The target is a GFA family protein from Alphaproteobacteria, possibly a single domain of it. The modelled site combines hydrophobic strand residues with neighbouring loops and a proline-rich C-terminal tail.

Target sequence: MMPQQQEVYMSDDTVTTGSCLCGNVRYEVTGDPMFAAHCCCTDCQKASGADHITLAFYQETQVAITGELAEYSVTADSGNTNTRIFCPKCGSRLFGRNSAREGVIGVQVGTLDNPKNIKPAAVVYTRNRRDWDVLDENLAAFEGAPPPG

Starting antibody Fv: VH: DVQLQESGPSLVKPSQTLSLTCSVTGDSIKYKENSWIRKFPGNRLEYMGFVLGEFVRYYNPSLKSRISITRDTSKNQYYLDLNSVTTEDTATYYCANGPLKYWGQGTLVTVSA VL: DIVLTQSPATLSVTPGNSVSLSCRASQSVGTSLHWYQQKSHESPRLLIKYAKKLLSGIPSRFSGSGSGTDFTLSINSVETEDFGMYFCQQSYDLPYTFGGGTKLEIK

Predicted structure:
Amino acid sequence: MMPQQQEVYMSDDTVTTGSCLCGNVRYEVTGDPMFAAHCCCTDCQKASGADHITLAFYQETQVAITGELAEYSVTADSGNTNTRIFCPKCGSRLFGRNSAREGVIGVQVGTLDNPKNIKPAAVVYTRNRRDWDVLDENLAAFEGAPPPG
Amino acid sequence: DVQLQESGPSLVKPSQTLSLTCSVTGDSIKYKENSWIRKFPGNRLEYMGFVLGEFVRYYNPSLKSRISITRDTSKNQYYLDLNSVTTEDTATYYCANGPLKYWGQGTLVTVSA
Amino acid sequence: DIVLTQSPATLSVTPGNSVSLSCRASQSVGTSLHWYQQKSHESPRLLIKYAKKLLSGIPSRFSGSGSGTDFTLSINSVETEDFGMYFCQQSYDLPYTFGGGTKLEIK
């Protein structure tokens, strides 16, 4: 007997929504992230105004975006470009890209509506962590960037 | 409870590849720092490397390009490959995660002609 | 690589007495220093994380202190099950490194 019924979908079929503060930018993420981490670097602190950000990294094909976006890019000494992507109307920081990781988009988890299946694996740039910003001590921790794969 | 278990050969000939498996139960390896450590005769411990998520990994420079750590999340297993072994690679090999909180029992691998 | 130097190499003690084991780092590791016990034919057992945080299930007679380059593991009123090897390990920088160990043995 072959059951034909609507099953609860596995994690790769899960759709999670997100938006900027004003709603002008909306997006949908399908499936699980490749990796998620807390970043305490000073650039992330200044760009967000928070003590750290949490990024979840996806294949670009997992993320569908609507609305007008703006970008700010910084080229590092390595020649790689870090691009921060935000809503031009309200300023919400939503996504990030790095030229060294083609086809990968980082999602700022704080802009997800119901961030199921986000399990941070690491804390990076712990040398810049604020003393009052207490994070899960059982996570892998790196003083700077995680080692390149 | 999280449990790790190493498996693989106990004897490997010089110049061959040492291949070990770490089987993990009680938690997923998917978003964990999954490490290999070895203990030489004389009680010297050496951190070999890790794999973390889809694209973060680290190999101790002392092992250069001889080492590879891979995983299969559907089996909840991760693997060590150490190429071109010599008698200097004789050690007890451990897998660990959490990071380095949960350890396997260890497996002695002897490299001998 | 960050070198961790443990002293003494061997420490003989009568059960009931207290001991301190030293670990010194070649450069500051902040508080990213951890302590393990390893008994014969067993895997390492994590006792203390981040210099002084005692793991659940570890007897309260164990304690850790220090920061930077100088760290101590203390055992108050040593019990017979405490004999074995003790290692420190730093997670401040890669590769992670271990000390050479201190053997705690019955006097």
């Amino acid at each position: 007997m072959m059951p034909q019924q609507q099953e609860v979908y596995m994690s790769d079929d899960t759709v999670t929504t997100g938006s900027c503060l004003c709603g002008n930018v909306r997006y949908e993420v399908t499936g699980d992230p490749m990796f998620a981490a807390h970043c305490c670097c000073t650039d992330c602190q200044k760009a967000s105004g928070a003590d750290h950000i949490t990024l979840a990294f996806y294949q670009e094909t997992q993320v569908a975006i609507t609305g007008e976006l703006a970008e700010y890019s910084v080229t590092a000494d390595s020649g790689n470009t870090n691009t921060r992507i935000f809503c031009p109307k309200c300023g919400s920081r939503l996504f990030g890209r790095n030229s060294a990781r083609e086809g990968v988009i980082g999602v700022q988890v704080g802009t997800l509506d119901n961030p199921k299946n986000i399990k941070p694996a690491a804390v990076v740039y712990t040398r810049n962590r604020r003393d009052w910003d207490v994070l899960d001590e059982n996570l892998a921790a790196f003083e700077g960037a995680p080692p390149p794969g | 409870d999280v449990q790790l278990q190493e498996s693989g050969p106990s004897l490997v000939k010089p110049s061959q590849t040492l291949s070990l498996t770490c089987s993990v139960t009680g938690d997923s390896i998917k978003y964990k720092e999954n490490s290999w450590i070895r203990k030489f005769p004389g009680n010297r411990l050496e951190y070999m490397g890790f794999v973390l998520g889809e694209f973060v990994r680290y190999y101790n420079p002392s092992l250069k390009s001889r080492i590879s750590i891979t995983r299969d999340t559907s089996k909840n297993q991760y693997y060590l490959d150490l190429n071109s072994v010599t008698t200097e690679d004789t050690a007890t090999y451990y897998c660990a995660n959490g990071p380095l909180k949960y350890w396997g029992q260890g497996t002695l691998v002897t490299v001998s002609a | 690589d960050i070198v961790l130097t443990q002293s003494p190499a061997t420490l003989s003690v009568t059960p009931g007495n207290s001991v301190s084991l030293s670990c010194r780092a070649s450069q500051s590791v902040g508080t990213s220093l951890h302590w393990y016990q390893q008994k014969s034919h067993e895997s390492p057992r994590l006792l203390i994380k981040y210099a002084k945080k005692l793991l659940s299930g570890i007897p309260s007679r164990f304690s850790g202190s220090g920061s930077g380059t100088d760290f101590t593991l203390s055992i108050n009123s040593v019990e017979t099950e405490d004999f074995g090897m003790y290692f420190c390990q730093q997670s401040y920088d890669l590769p992670y490194t271990f000390g050479g160990g201190t053997k705690l043995e019955i006097k």

All structures are models, and every effect on binding is a computed judgement of the predicted interface, not a measurement. Numbering runs sequentially along each chain rather than by an antibody scheme. Binder residues are marked VH or VL, and unmarked residues belong to the target. The baseline is the best design so far, initially the starting Fv.

VL Thr31Glu changes a CDR-L1 residue with no steady target contact. Computed binding is essentially unchanged, and the baseline stays. The glutamate finds no partner either, which probably explains why its charge matters little.

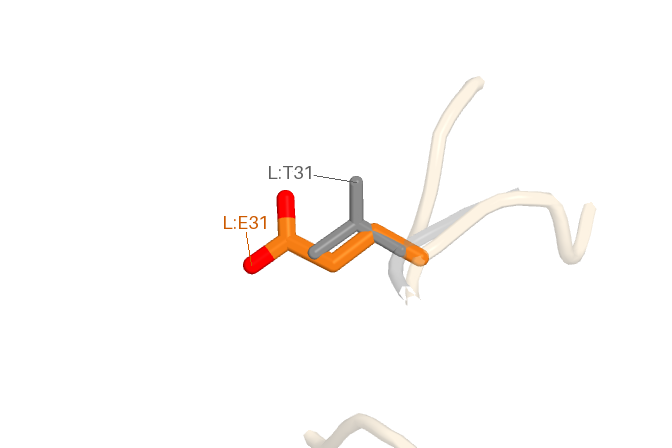
VL Thr31Glu, with no target residue near enough to draw; close-ups show old side chains in gray, new ones in orange and target residues in blue. Here and below, any dashes link polar atoms that lie close in one sampled model; only those that persist from model to model count as bonds in the text.

VH Leu52Tyr/Arg57Asp alters CDR-H2, where the leucine lies against Phe35 and Phe142 and the arginine against Gly149. The predicted loss is large, and the pair is dropped. No reliable pose emerges. A tyrosine may crowd the aromatic patch, or an aspartate may be repelled by the target's C-terminal carboxylate, but the effects cannot be separated.

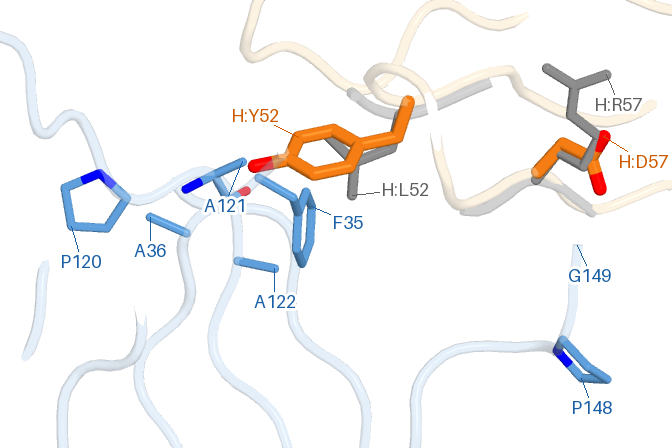
VH Leu52Tyr/Arg57Asp overlaid on the baseline pose, near Phe35, Ala121 and Gly149.

VH Phe55Leu/Arg57Ile replaces the same arginine and a CDR-H2 phenylalanine that contacts Met34, Phe35, Phe57 and Arg101. Predicted affinity is higher, and this mutant becomes the baseline. VH Leu55 keeps the same partners, while VH Ile57 only grazes Pro147 and Gly149. Aliphatic side chains may fit this largely nonpolar surface more easily, although neither mutation can be credited alone.

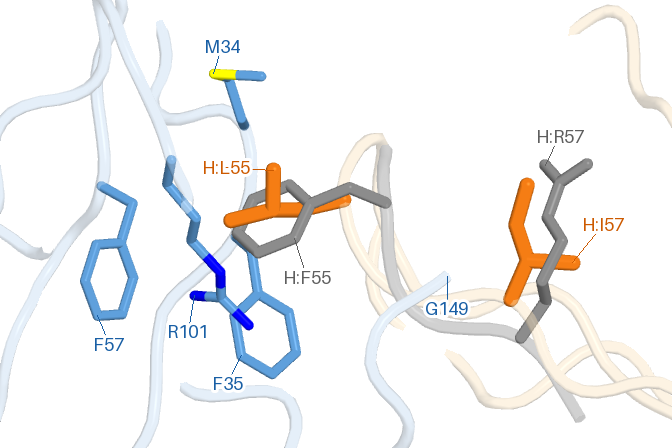
VH Phe55Leu/Arg57Ile with Met34, Phe35, Phe57, Arg101 and Gly149.

VH Glu54Val changes a CDR-H2 residue that rests on Met34 and shares a backbone hydrogen bond with it. Computed binding goes down, so the glutamate stays. Valine preserves both interactions, and the contacts do not explain the loss.

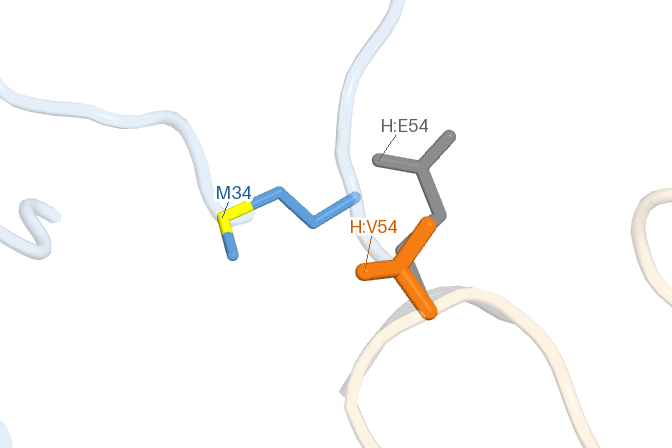
VH Glu54Val beside Met34.

VH Gly53Ser adds a side chain where CDR-H2 only brushes Met34. The result is a predicted gain, and the serine is carried forward. It sits against Phe35, and the loop's contacts shift: VH Leu55 and VH Ile57 form backbone hydrogen bonds with Gly149 and Pro147, respectively, and VH Tyr31 meets Ala121. In exchange, VH Leu52 leaves Phe142, VH Leu55 leaves Phe35, and VH Glu54 loses its bond to Met34. Replacing the flexible glycine plausibly favors a loop shape that pairs with the target's tail.

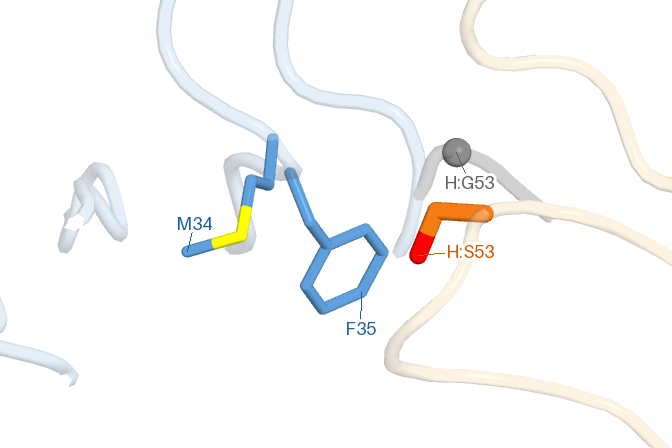
VH Gly53Ser with Met34 and Phe35.

VH Pro99Ile/VL Tyr50Asn replaces a CDR-H3 proline lightly touching Asn138, Leu139 and Ala140, and a CDR-L2 tyrosine lying against Glu137. Predicted affinity is lower, and neither is kept. The isoleucine contacts Asn138, but the shorter asparagine hardly reaches Glu137. VH Leu52 regains Phe142, while VH Tyr31 loses Ala121 and its hydrogen bond to the Pro33 backbone. Reduced aromatic packing or a looser CDR-H3 could be responsible.

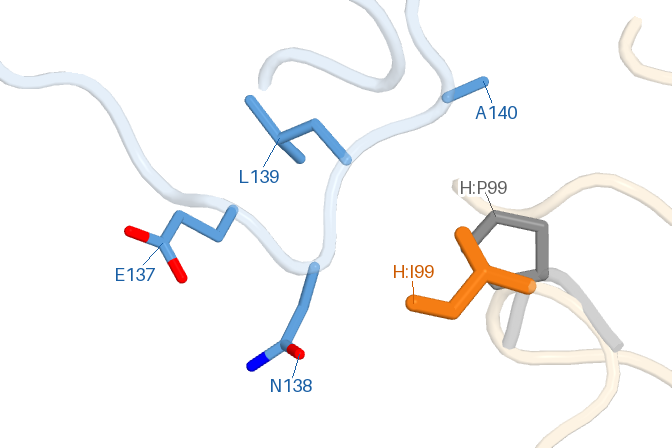
VH Pro99Ile with Glu137, Asn138, Leu139 and Ala140.

VH Ser53Asp/VH Gly98Thr/VL Lys49Gly changes the serine on Phe35, a CDR-H3 glycine skimming Asn138, and a framework lysine hydrogen-bonded to Asn138. Computed binding falls sharply, leaving the baseline in place. The complex cannot be modelled with confidence. A charge against Phe35, crowding in CDR-H3 and removal of the lysine's hydrogen bond are all possible causes.

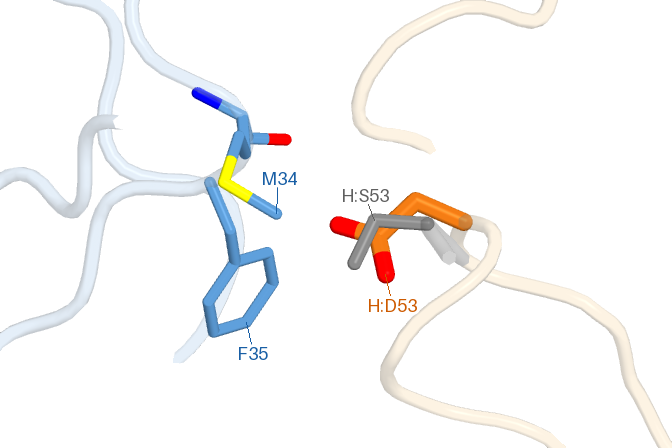
VH Ser53Asp with Met34 and Phe35.

VH Val51Phe/VH Glu54Val/VL Lys52Thr combines the earlier substitution against Met34 with changes at CDR-H2 and CDR-L2 positions that lack steady contacts. Computed binding goes up, and all three enter the baseline. VH Val54 still rests on Met34, the other new residues have no regular partner, and VH Leu52 recovers Phe142. Since valine alone gave a predicted loss, its effect may depend on the accompanying mutations or on VH Ser53, acquired in between. The gain may arise indirectly, through loop positioning.

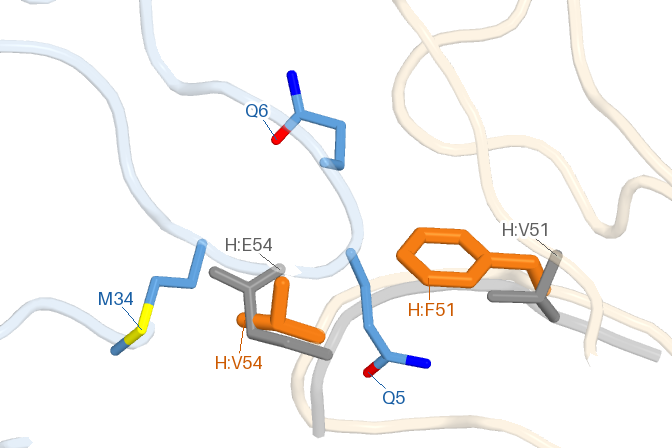
VH Glu54Val/Val51Phe with Gln5, Gln6 and Met34.

VH Glu33Met/Phe51Val/Leu55Ile alters a CDR-H1 glutamate on Ala140, reverts the noncontacting phenylalanine, and replaces the leucine that now touches Met34, Phe57 and Val104. This mutant shows a predicted loss and is set aside. The methionine reaches both Ala140 and Phe142. The isoleucine keeps Phe57 and the backbone bond to Gly149 but trades Met34 and Val104 for Phe35, and VH Tyr31 loses its bond to Pro33. Branching nearer the backbone may suit this pocket poorly, though the other mutations could also contribute.

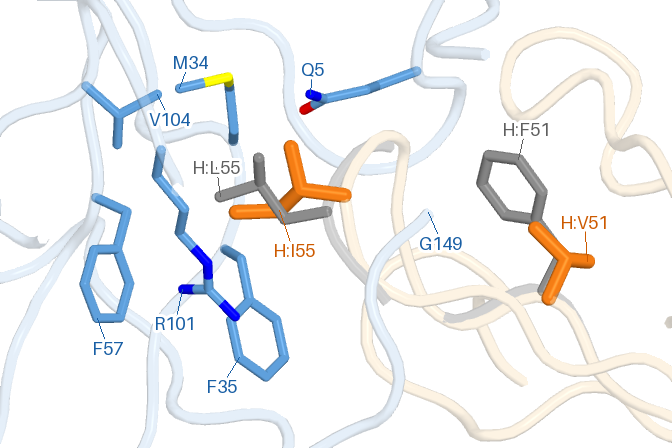
VH Leu55Ile/Phe51Val with Met34, Phe35, Phe57 and Val104.

VH Tyr31Asp replaces the CDR-H1 residue that contacts Ala121 and hydrogen-bonds to the Pro33 backbone. Predicted affinity holds level, and the tyrosine is retained. Aspartate keeps Ala121 but not the hydrogen bond, and VH Leu55 slips off Val104. Neither lost interaction appears essential.

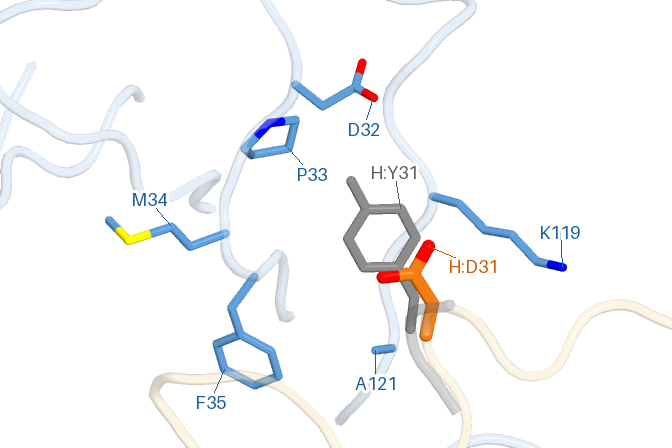
VH Tyr31Asp with Asp32, Pro33, Lys119 and Ala121.

VH Tyr59Arg changes a CDR-H2 residue without a steady target partner. There is no clear change in computed binding, so the baseline stands. Arginine likewise makes no lasting contact. The bond between VH Tyr31 and Pro33 disappears, again at little apparent cost.

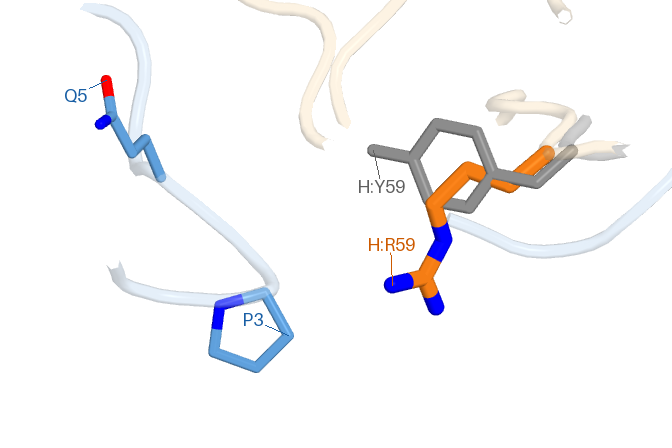
VH Tyr59Arg near Pro3 and Gln5.

VH Glu33Asp/Phe51Tyr/Ser53Thr makes conservative changes to the glutamate on Ala140, the noncontacting phenylalanine and the serine on Phe35. Predicted affinity is much lower, and the mutant is discarded. The shorter aspartate scarcely reaches Ala140, and the tyrosine has no steady partner. Threonine remains on Phe35, but VH Leu55 loses Phe57 and Val104. The extra methyl group may displace the loop, although it is not tested alone.

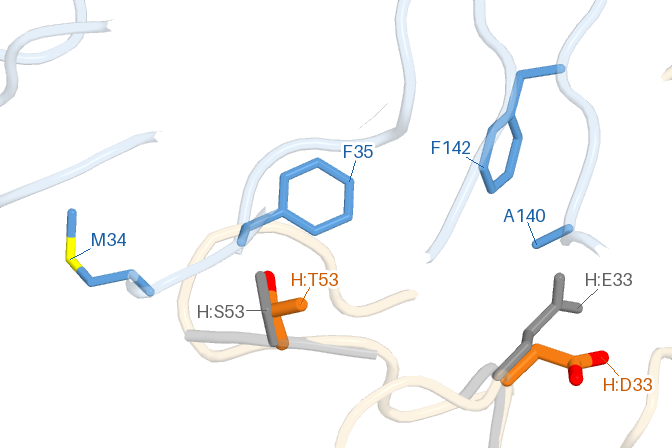
VH Ser53Thr/Glu33Asp with Met34, Phe35, Ala140 and Phe142.

VH Val56Trp enlarges a CDR-H2 residue lying among Phe35, Pro146 and Pro147. A large predicted loss follows, and valine stays. Tryptophan keeps Phe35 and reaches Ala122, Val124 and Phe142, but leaves the prolines. VH Tyr31 and VH Leu55 also pick up Phe35. However, VH Phe50 loses Pro147, VH Ile57 loses Gly149, and the backbone bond from VH Leu55 to Gly149 breaks. The bulky ring probably pushes the tail away, which the added hydrophobic contacts cannot offset.

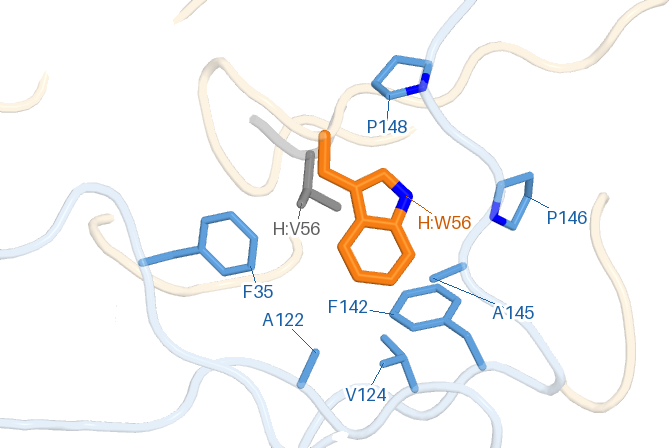
VH Val56Trp with Phe35, Ala122, Val124, Phe142 and Pro146.

VH Phe51Tyr, now on its own, adds a hydroxyl to a ring with no steady target contact. Computed binding stays about the same, and phenylalanine is kept. The tyrosine just reaches Glu7, while VH Tyr31 loses its bond to Pro33 and VL Tyr50 leaves Glu137. This tolerance suggests that the earlier loss with this mutation came mainly from VH Glu33Asp, VH Ser53Thr or both.

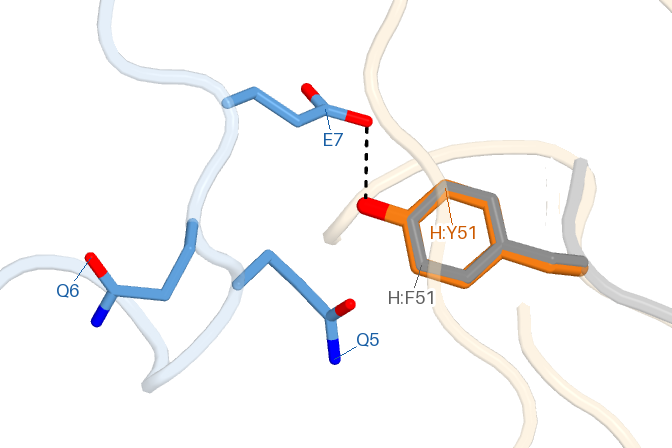
VH Phe51Tyr near Gln5, Gln6 and Glu7.

The best design overall carries VH Val51Phe/Gly53Ser/Glu54Val/Phe55Leu/Arg57Ile and VL Lys52Thr. Its interface is modelled confidently, and its predicted affinity is far higher than that of the starting Fv.

Final sequence: VH: DVQLQESGPSLVKPSQTLSLTCSVTGDSIKYKENSWIRKFPGNRLEYMGFFLSVLVIYYNPSLKSRISITRDTSKNQYYLDLNSVTTEDTATYYCANGPLKYWGQGTLVTVSA VL: DIVLTQSPATLSVTPGNSVSLSCRASQSVGTSLHWYQQKSHESPRLLIKYATKLLSGIPSRFSGSGSGTDFTLSINSVETEDFGMYFCQQSYDLPYTFGGGTKLEIK

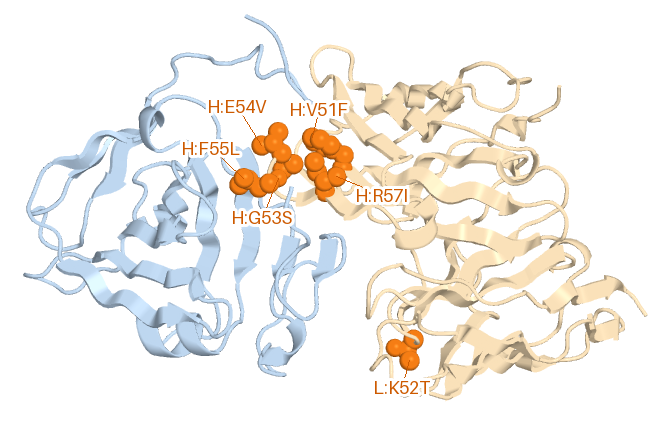
The final complex, with the target in pale blue, the binder in pale orange and mutated side chains as orange spheres.

The predictions favor a binder whose CDR-H2 covers the hydrophobic patch of Met34, Phe35, Phe57 and Phe142 while pairing its backbone with Pro147 and Gly149. The preferred side chains there are modest in size: VH Leu52 on Phe35 and Phe142, VH Ser53 on Phe35, VH Leu55 toward Met34, Phe57 and Val104, VH Val56 against the prolines, and VH Ile57 along the tail. Aromatic VH Phe50 and VH Tyr58 flank Pro147. Either phenylalanine or tyrosine serves at VH 51, while valine at VH 54 is favored only in context.

Around this core, the model retains salt bridges from VH Lys30 to Asp32 and from VL Lys53 to Glu137, the hydrogen bond from VL Lys49 to Asn138, and VH Glu33 against Ala140. VH 31, VH 59 and VL 31 tolerate the charged residues tried. The clearest thing to avoid is bulk at VH 56 that disturbs the tail. Tyrosine at VH 52, aspartate at VH 33, 53 or 57, and threonine at VH 53 are also suspect, though their predicted losses come only from combined mutations.